Mutating an antibody Fv against Usher syndrome type-1G protein

The starting design was an antibody Fv that sat against a largely helical surface of Usher syndrome type-1G protein, with CDR-H3 and CDR-L2 supplying most of the contact.

Target sequence: ETSPLETFLASLHMEDFAALLRQEKIDLEALMLCSDLDLRSISVPLGPREKILGAVRRRRQAMERPPALEDTEL

Starting design: VH: QVQLVQSGPEVKKPGASVKVSCKASGYTFTDYAISWVRQAPGQGLEWLGWIDPESGETNYAQKFQGRVTMTTDTSTSTASMELRSLRSDDTAVYYCARSPNYTLPSRGGIRFLRLDPWGQGTLVTVSS VL: DIQMTQSPVSLSASVGDRVTITCRASQSIENLLNWYQQKPGRAPKLLIYYAGFLHTGGPSRFSGRGSETEFSLTISSLQPEDFATYYCQQDNSERLTFGQGTKLEIK

A model of the two together, with the target as the first chain:
Amino acid sequence: ETSPLETFLASLHMEDFAALLRQEKIDLEALMLCSDLDLRSISVPLGPREKILGAVRRRRQAMERPPALEDTEL
Amino acid sequence: QVQLVQSGPEVKKPGASVKVSCKASGYTFTDYAISWVRQAPGQGLEWLGWIDPESGETNYAQKFQGRVTMTTDTSTSTASMELRSLRSDDTAVYYCARSPNYTLPSRGGIRFLRLDPWGQGTLVTVSS
Amino acid sequence: DIQMTQSPVSLSASVGDRVTITCRASQSIENLLNWYQQKPGRAPKLLIYYAGFLHTGGPSRFSGRGSETEFSLTISSLQPEDFATYYCQQDNSERLTFGQGTKLEIK
Repeated sequence: ETSPLETFLASLHMEDFAALLRQEKIDLEALMLCSDLDLRSISVPLGPREKILGAVRRRRQAMERPPALEDTEL
Repeated sequence: QVQLVQSGPEVKKPGASVKVSCKASGYTFTDYAISWVRQAPGQGLEWLGWIDPESGETNYAQKFQGRVTMTTDTSTSTASMELRSLRSDDTAVYYCARSPNYTLPSRGGIRFLRLDPWGQGTLVTVSS
Repeated sequence: DIQMTQSPVSLSASVGDRVTITCRASQSIENLLNWYQQKPGRAPKLLIYYAGFLHTGGPSRFSGRGSETEFSLTISSLQPEDFATYYCQQDNSERLTFGQGTKLEIK
């Protein structure tokens, strides 16, 4: 029932933006490509934009690292 | 929950036409585009084109220009693909798949075409 | 149209092996590359999107990397259910193209 997008936003306490993103046809996969320009263009305020984009960046970086390096640096 | 269910297999003779349908459920049909992809026996994947159910806009692969027509019926949440002037090398499994229906200003307005989910496939056999 | 070239075309490996499959684009596609897994008689399934994001519900042993023209899919420890054909697909134009596929077979 709960979409991957809603789950992602809930982890950031940004649930209130789920409807806006759905209205703009932005699913989770599209959100992973969004820049500040994209979120600003649909009127996401600066604070929430930075929080969402920070989480996107962290998720992208974690997936691009070799698994062995992830175990080495904590 | 999101499903694309396709019409059953078809057997056709060369020169005929075939129409494959794809019924969508579990999401708002007009929020996503529908792409069509085929796979000949033992071969890879070949894209035929997409249709935007909201606008009716289509984009066909150059190989199929003039032979393919894609349509949608929003009242039944159904996409259809018609391939005309069939040849034996059109024998393939034909898939519908859902693709995004948005653009991003930061990406120059390019439409994204990742495919999820896919229908179960429809075998079209063209033989004399 | 953007040409996608996969290598190897086929690969034999054992359960537990680490496997890497590559995909090369004829021009830069930034990070806009998707990977699909297809088992015999089944429709393809989205596995990795935009070079490195694992699709929801996908096994964590799959990872993707790359940008511009060079991309790879790695399976860190093969499981029996991973024997399938894998396709890359560029997502940087309105005209979608696939790699020719890599068939992963049990040794």

HC and LC mark the binder's heavy and light chains, each numbered sequentially, and residues without either label belong to the target. All structures and outcomes here were computed, not measured, and may be mistaken.

The hydrophobic side chain of Leu33 lay among HC Leu104, HC Phe112, LC Leu32 and LC Tyr50. Nearby, HC Arg114 formed salt bridges with Asp27 and Glu29, HC Glu54 paired with Lys25, and HC Ser106 hydrogen-bonded to Asp38. LC Phe53 rested against Met32, Arg59, Arg60 and Met63. This design was the first baseline, the best so far, on which mutations were made and judged.

Round 1 combined HC L104F and LC Y50W, which, according to the structural model, decreased binding. HC Leu104 in CDR-H3 had nestled against Leu33, Cys34 and Asp38, while LC Tyr50 in CDR-L2 also touched Leu33. The variant had no reliable pose. Larger rings may have crowded Leu33, though neither mutation could be blamed alone.

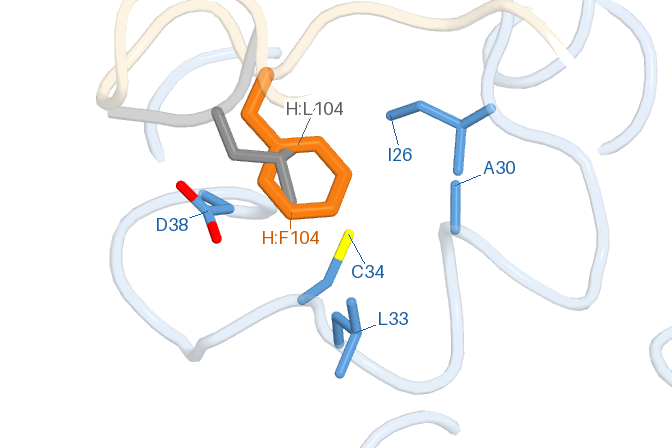
HC L104F beside Leu33, Cys34 and Asp38, with the old side chain gray, the new one orange and the target's residues blue. Dashes in these pictures mark polar contacts in a single prediction; a bond that most other predictions lack is treated as absent in the text.

In round 2, introducing HC L104I and LC G52T lowered the predicted affinity. LC Gly52 in CDR-L2 had only grazed Met63, and again the variant could not be placed with confidence. Both new side chains branch next to the backbone, which may have fitted poorly at either site.

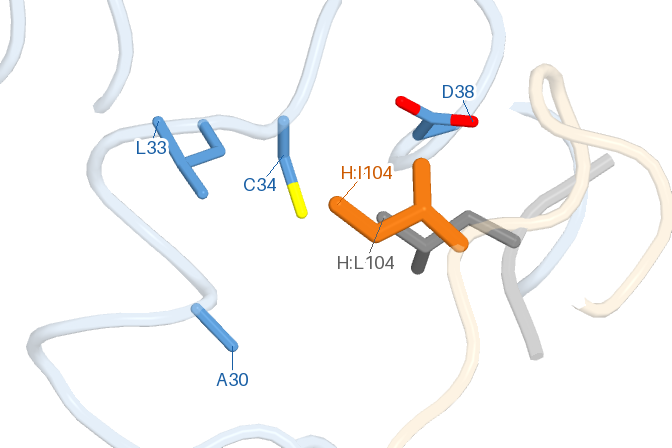
HC L104I with Ala30, Leu33, Cys34 and Asp38.

With round 3's HC Y102E and HC R114M, both in CDR-H3, the binder was expected to bind less avidly. HC Tyr102 had leaned on Lys25 and Ala30, and HC Arg114 had paired with Asp27 and Glu29. No dependable pose emerged. Adding a negative charge and removing a positive one plausibly suited this acidic patch badly.

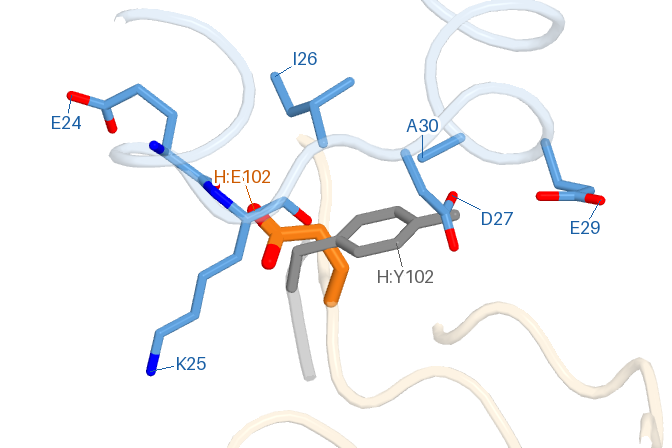
HC Y102E among Lys25, Asp27, Glu29 and Ala30.

Round 4's HC T30D was worth a look, because it hardly moved predicted binding. The CDR-H1 threonine had just brushed Lys25, and the aspartate found no lasting partner, although it could in principle pair with lysine. The contacts of HC Tyr102 with Lys25 and LC Tyr49 with Met32 lapsed. The baseline stayed as it was.

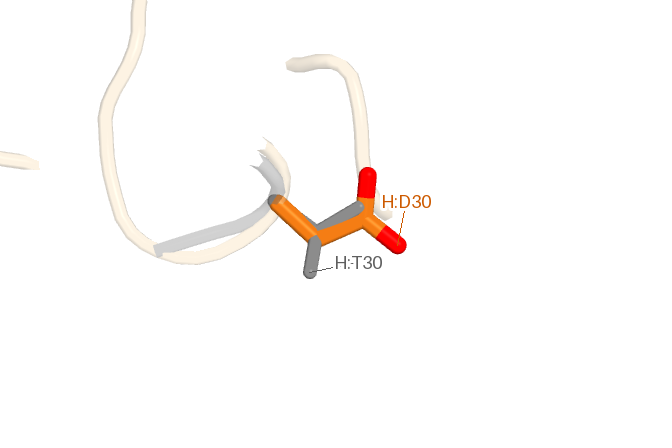
HC T30D, with the old binder laid onto the new pose and no target residue near enough to draw.

For round 5, the structural model indicated that HC P105L and HC R107I, in CDR-H3, left binding about the same. Leucine kept proline's contact with Leu37 and added a backbone hydrogen bond to Asp38. Isoleucine removed a positive charge from near Arg60 but made no stable contact itself. The pose shifted with no net benefit, and neither mutation was kept.

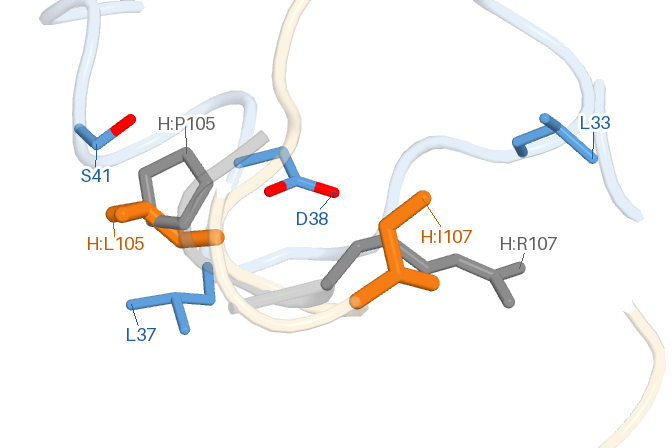
HC P105L and HC R107I with Leu33, Leu37, Asp38 and Ser41.

Introducing LC N31H in round 6 increased the predicted affinity. The CDR-L1 asparagine had scarcely reached Leu33, whereas histidine lay against Arg60 and hydrogen-bonded to its backbone. A ring that is both flat and polar probably suited that site. The pose also shifted: HC Tyr102 gained a hydrogen bond to Asp27 and HC Arg107 one to the Leu33 backbone, while HC Glu54 lost its salt bridge with Lys25. This variant became the baseline.

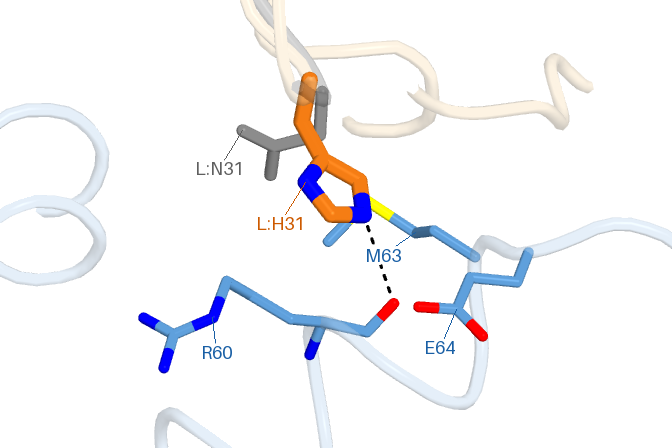
LC N31H with Arg60, Met63 and Glu64, the old binder laid onto the new pose.

With HC R107L, in round 7, the binder was predicted to hold the target less avidly. The arginine had touched Leu33 and bonded to its backbone, but leucine, whose side chain cannot donate a hydrogen bond, made no persistent contact. The pose moved, restoring the salt bridge from HC Glu54 to Lys25 but parting HC Tyr102 from Asp27 and LC His31 from Arg60.

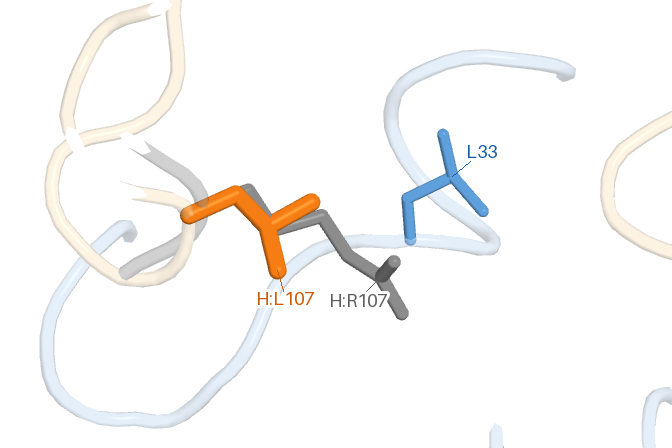
HC R107L near Leu33.

Round 8's HC N101E and HC S106R, in CDR-H3, merited a look, because they greatly impaired predicted binding. HC Asn101 had no regular partner, but HC Ser106 had held Asp38 through both side chain and backbone. The variant lacked a credible pose. Arginine may have been too long for that close fit despite its complementary charge, or the glutamate may have disturbed the loop.

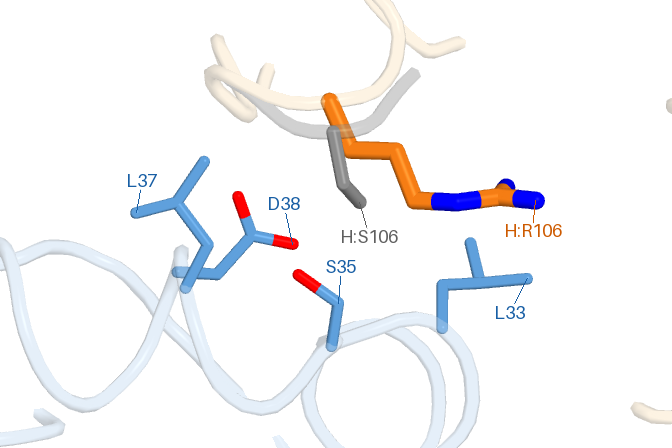
HC S106R with Leu33, Ser35, Leu37 and Asp38.

According to the structural model, round 9's HC R107M decreased binding. Methionine, although long and flexible, also failed to stay on Leu33, and the shifted pose lost the same Asp27 and Arg60 contacts as in round 7. Arginine seemed to support the arrangement reached in round 6, which might explain why replacing it had cost nothing evident in round 5.

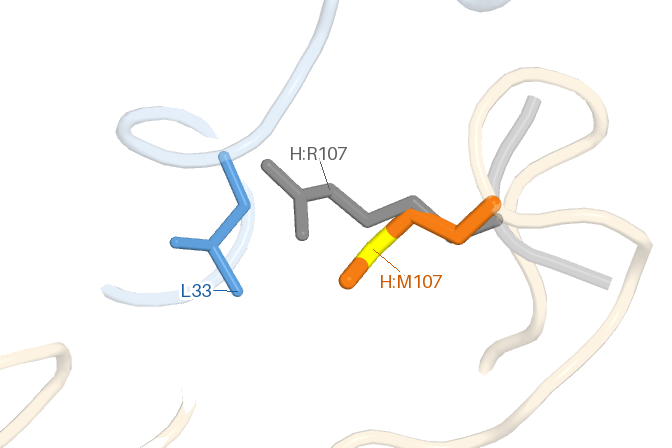
HC R107M near Leu33.

In round 10, introducing HC Y102D reduced the computed affinity. Tyrosine had spanned Lys25, Asp27 and Ala30, with a hydrogen bond to Asp27, while aspartate touched only Lys25. LC His31 also left Arg60, and LC Leu32 left Leu33. As round 3 had hinted, an acid seemed a poor substitute for a ring beside Asp27.

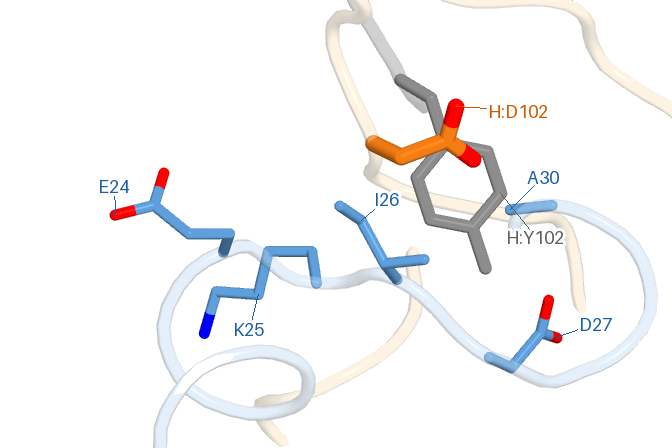
HC Y102D with Lys25, Asp27 and Ala30.

With LC Y50F, in round 11, the binder was expected to bind much as before. Phenylalanine preserved the contacts with Glu29, Met32, Leu33 and Met63 and added Arg60, suggesting that the ring mattered more than the hydroxyl. HC Arg107 lost its bond to the Leu33 backbone, so that bond alone probably did not explain rounds 7 and 9. The baseline kept tyrosine.

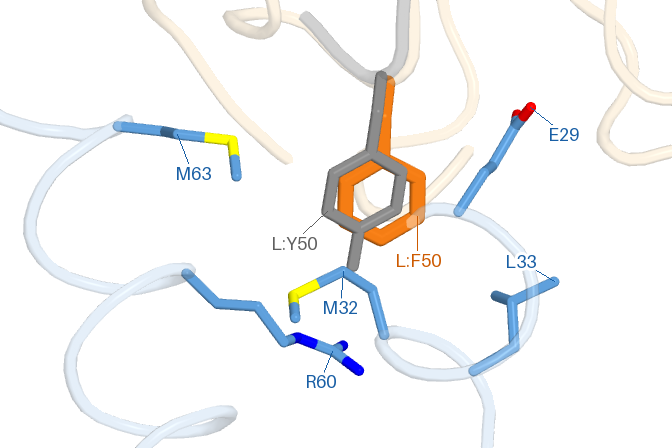
LC Y50F with Glu29, Met32, Leu33, Arg60 and Met63.

Round 12's LC D91V deserved a look, because it impaired predicted binding. The CDR-L3 aspartate had sat near the like-charged Glu29, yet the valine variant gave no trustworthy pose. Removing the charge was apparently not enough, perhaps because valine offered the glutamate no polar partner.

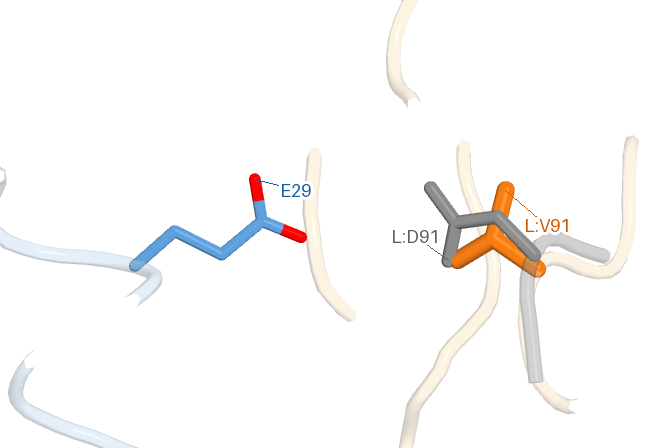
LC D91V near Glu29, with the variant laid onto the earlier design's pose.

In round 13, LC F53L and LC D91Y increased binding, according to the structural model. In CDR-L2, leucine kept phenylalanine's contacts with Leu28, Arg59 and Met63 but gave up Met32. The new tyrosine replaced a likely repulsion with a hydrogen bond to Glu29, something valine could not supply. That was a plausible source of the gain, although neither mutation was tested alone. Both entered the baseline, even though the HC Arg107 bond to Leu33 disappeared.

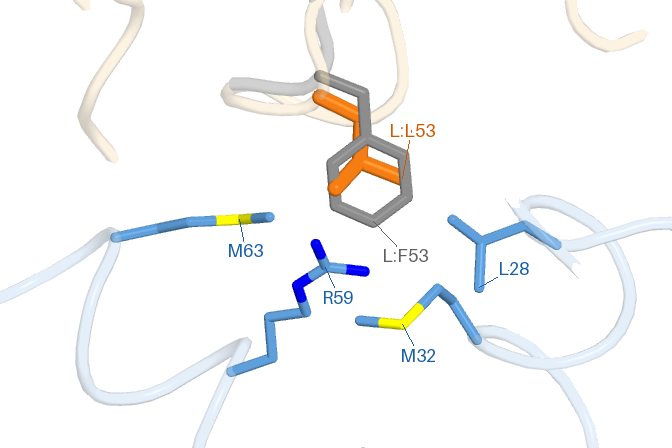
LC F53L with Leu28, Met32, Arg59 and Met63.

Introducing LC Y50H in round 14 sharply decreased the predicted affinity. Tyrosine had by then been hydrogen-bonding to the Met32 backbone and covering Met32, Leu33, Arg60 and Met63. Histidine retained only the side-on contact with Met32 and Leu33. Since phenylalanine had been tolerated earlier, the smaller, more polar ring probably filled this largely hydrophobic site inadequately.

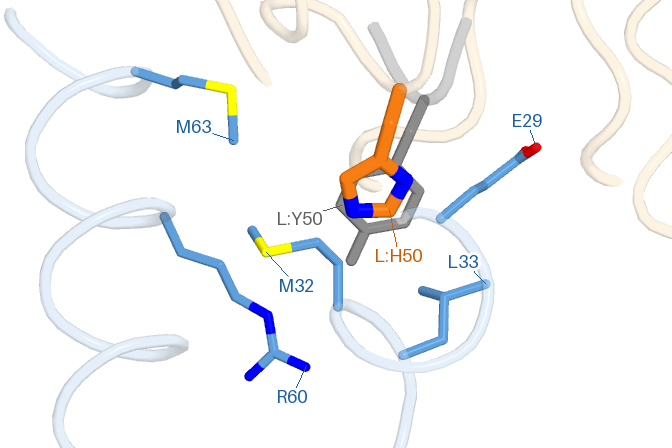
LC Y50H with Met32, Leu33, Arg60 and Met63.

With round 15's LC L32Q, the binder was modelled as binding about as avidly as before. Glutamine in CDR-L1 touched Leu33 just as leucine had, so this position seemed to tolerate a polar side chain of similar size. HC Asp31 slipped off Lys25 and HC Leu113 off Leu33, and the mutation was not carried forward.

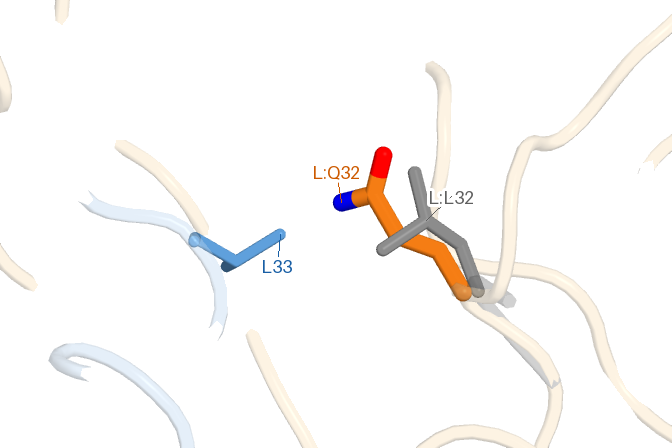
LC L32Q beside Leu33.

Round 16's HC L113G was worth a look, because it improved predicted binding. The CDR-H3 leucine had pressed on Glu29 and Leu33, whereas glycine only skimmed Glu29. However, HC Tyr102 now lay against Glu29 and hydrogen-bonded to it. Removing the side chain may have given the loop room or flexibility to bring a better partner to the glutamate. This became the baseline.

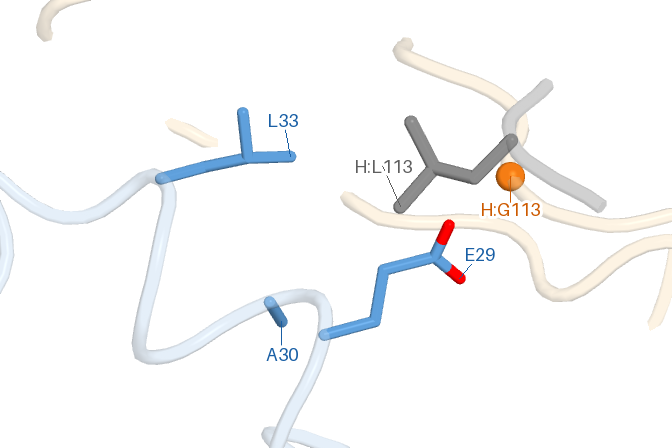
HC L113G with Glu29, Ala30 and Leu33.

According to the structural model, round 17's HC T103R left binding essentially unaffected. Neither threonine nor arginine at this CDR-H3 position engaged the target consistently, so the added charge presumably had little to act on. The baseline was retained.

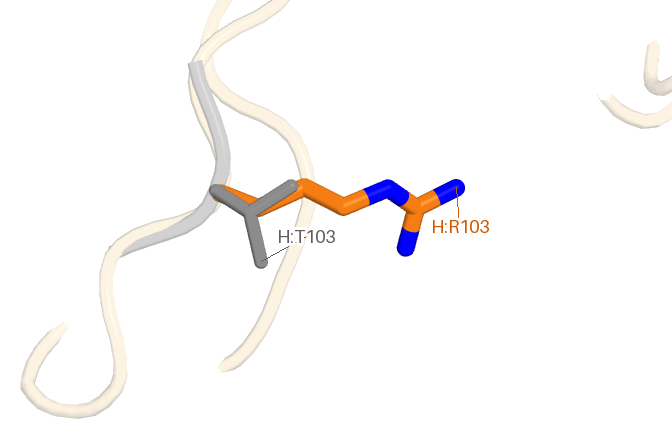
HC T103R, with no target residue near enough to draw.

The best design overall was the round 16 variant, carrying HC L113G with LC N31H, F53L and D91Y. It was predicted to bind far better than the start, through a confidently modelled interface.

Final design: VH: QVQLVQSGPEVKKPGASVKVSCKASGYTFTDYAISWVRQAPGQGLEWLGWIDPESGETNYAQKFQGRVTMTTDTSTSTASMELRSLRSDDTAVYYCARSPNYTLPSRGGIRFGRLDPWGQGTLVTVSS VL: DIQMTQSPVSLSASVGDRVTITCRASQSIEHLLNWYQQKPGRAPKLLIYYAGLLHTGGPSRFSGRGSETEFSLTISSLQPEDFATYYCQQYNSERLTFGQGTKLEIK

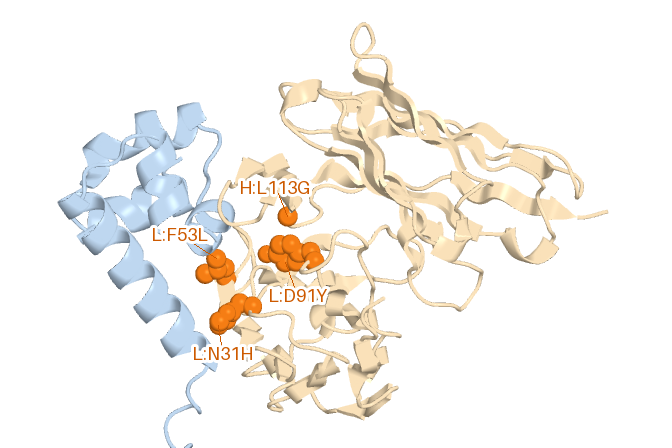
The whole final complex, with the target pale blue, the binder pale orange and side chains that differ from the start as orange spheres.

For this target, the predictions favored meeting Asp27 and Glu29 with positive charge and hydrogen-bond donors, supplied by HC Arg114, HC Tyr102 and LC Tyr91, with glycine at HC 113. Around Met32 and Leu33, they favored tyrosine or phenylalanine at LC 50 and retaining leucine at HC 104, while the small, polar HC Ser106 held Ser35 and Asp38. Toward the end of the target chain, LC His31 lay on Arg60 and Met63 and bonded to Glu64, LC Leu53 covered Leu28, Arg59 and Met63, and LC framework residues 65 to 67 extended the contact.

The predictions disfavored an acid at HC 102, valine at LC 91, histidine at LC 50, and leucine or methionine at HC 107 in the LC His31 background. Bulkier residues at HC 104, HC 106 and LC 50, and isoleucine at HC 104, were also suspect, although each was tried only in a pair. New charges at HC 30 and HC 103 found no partner and brought no predicted benefit.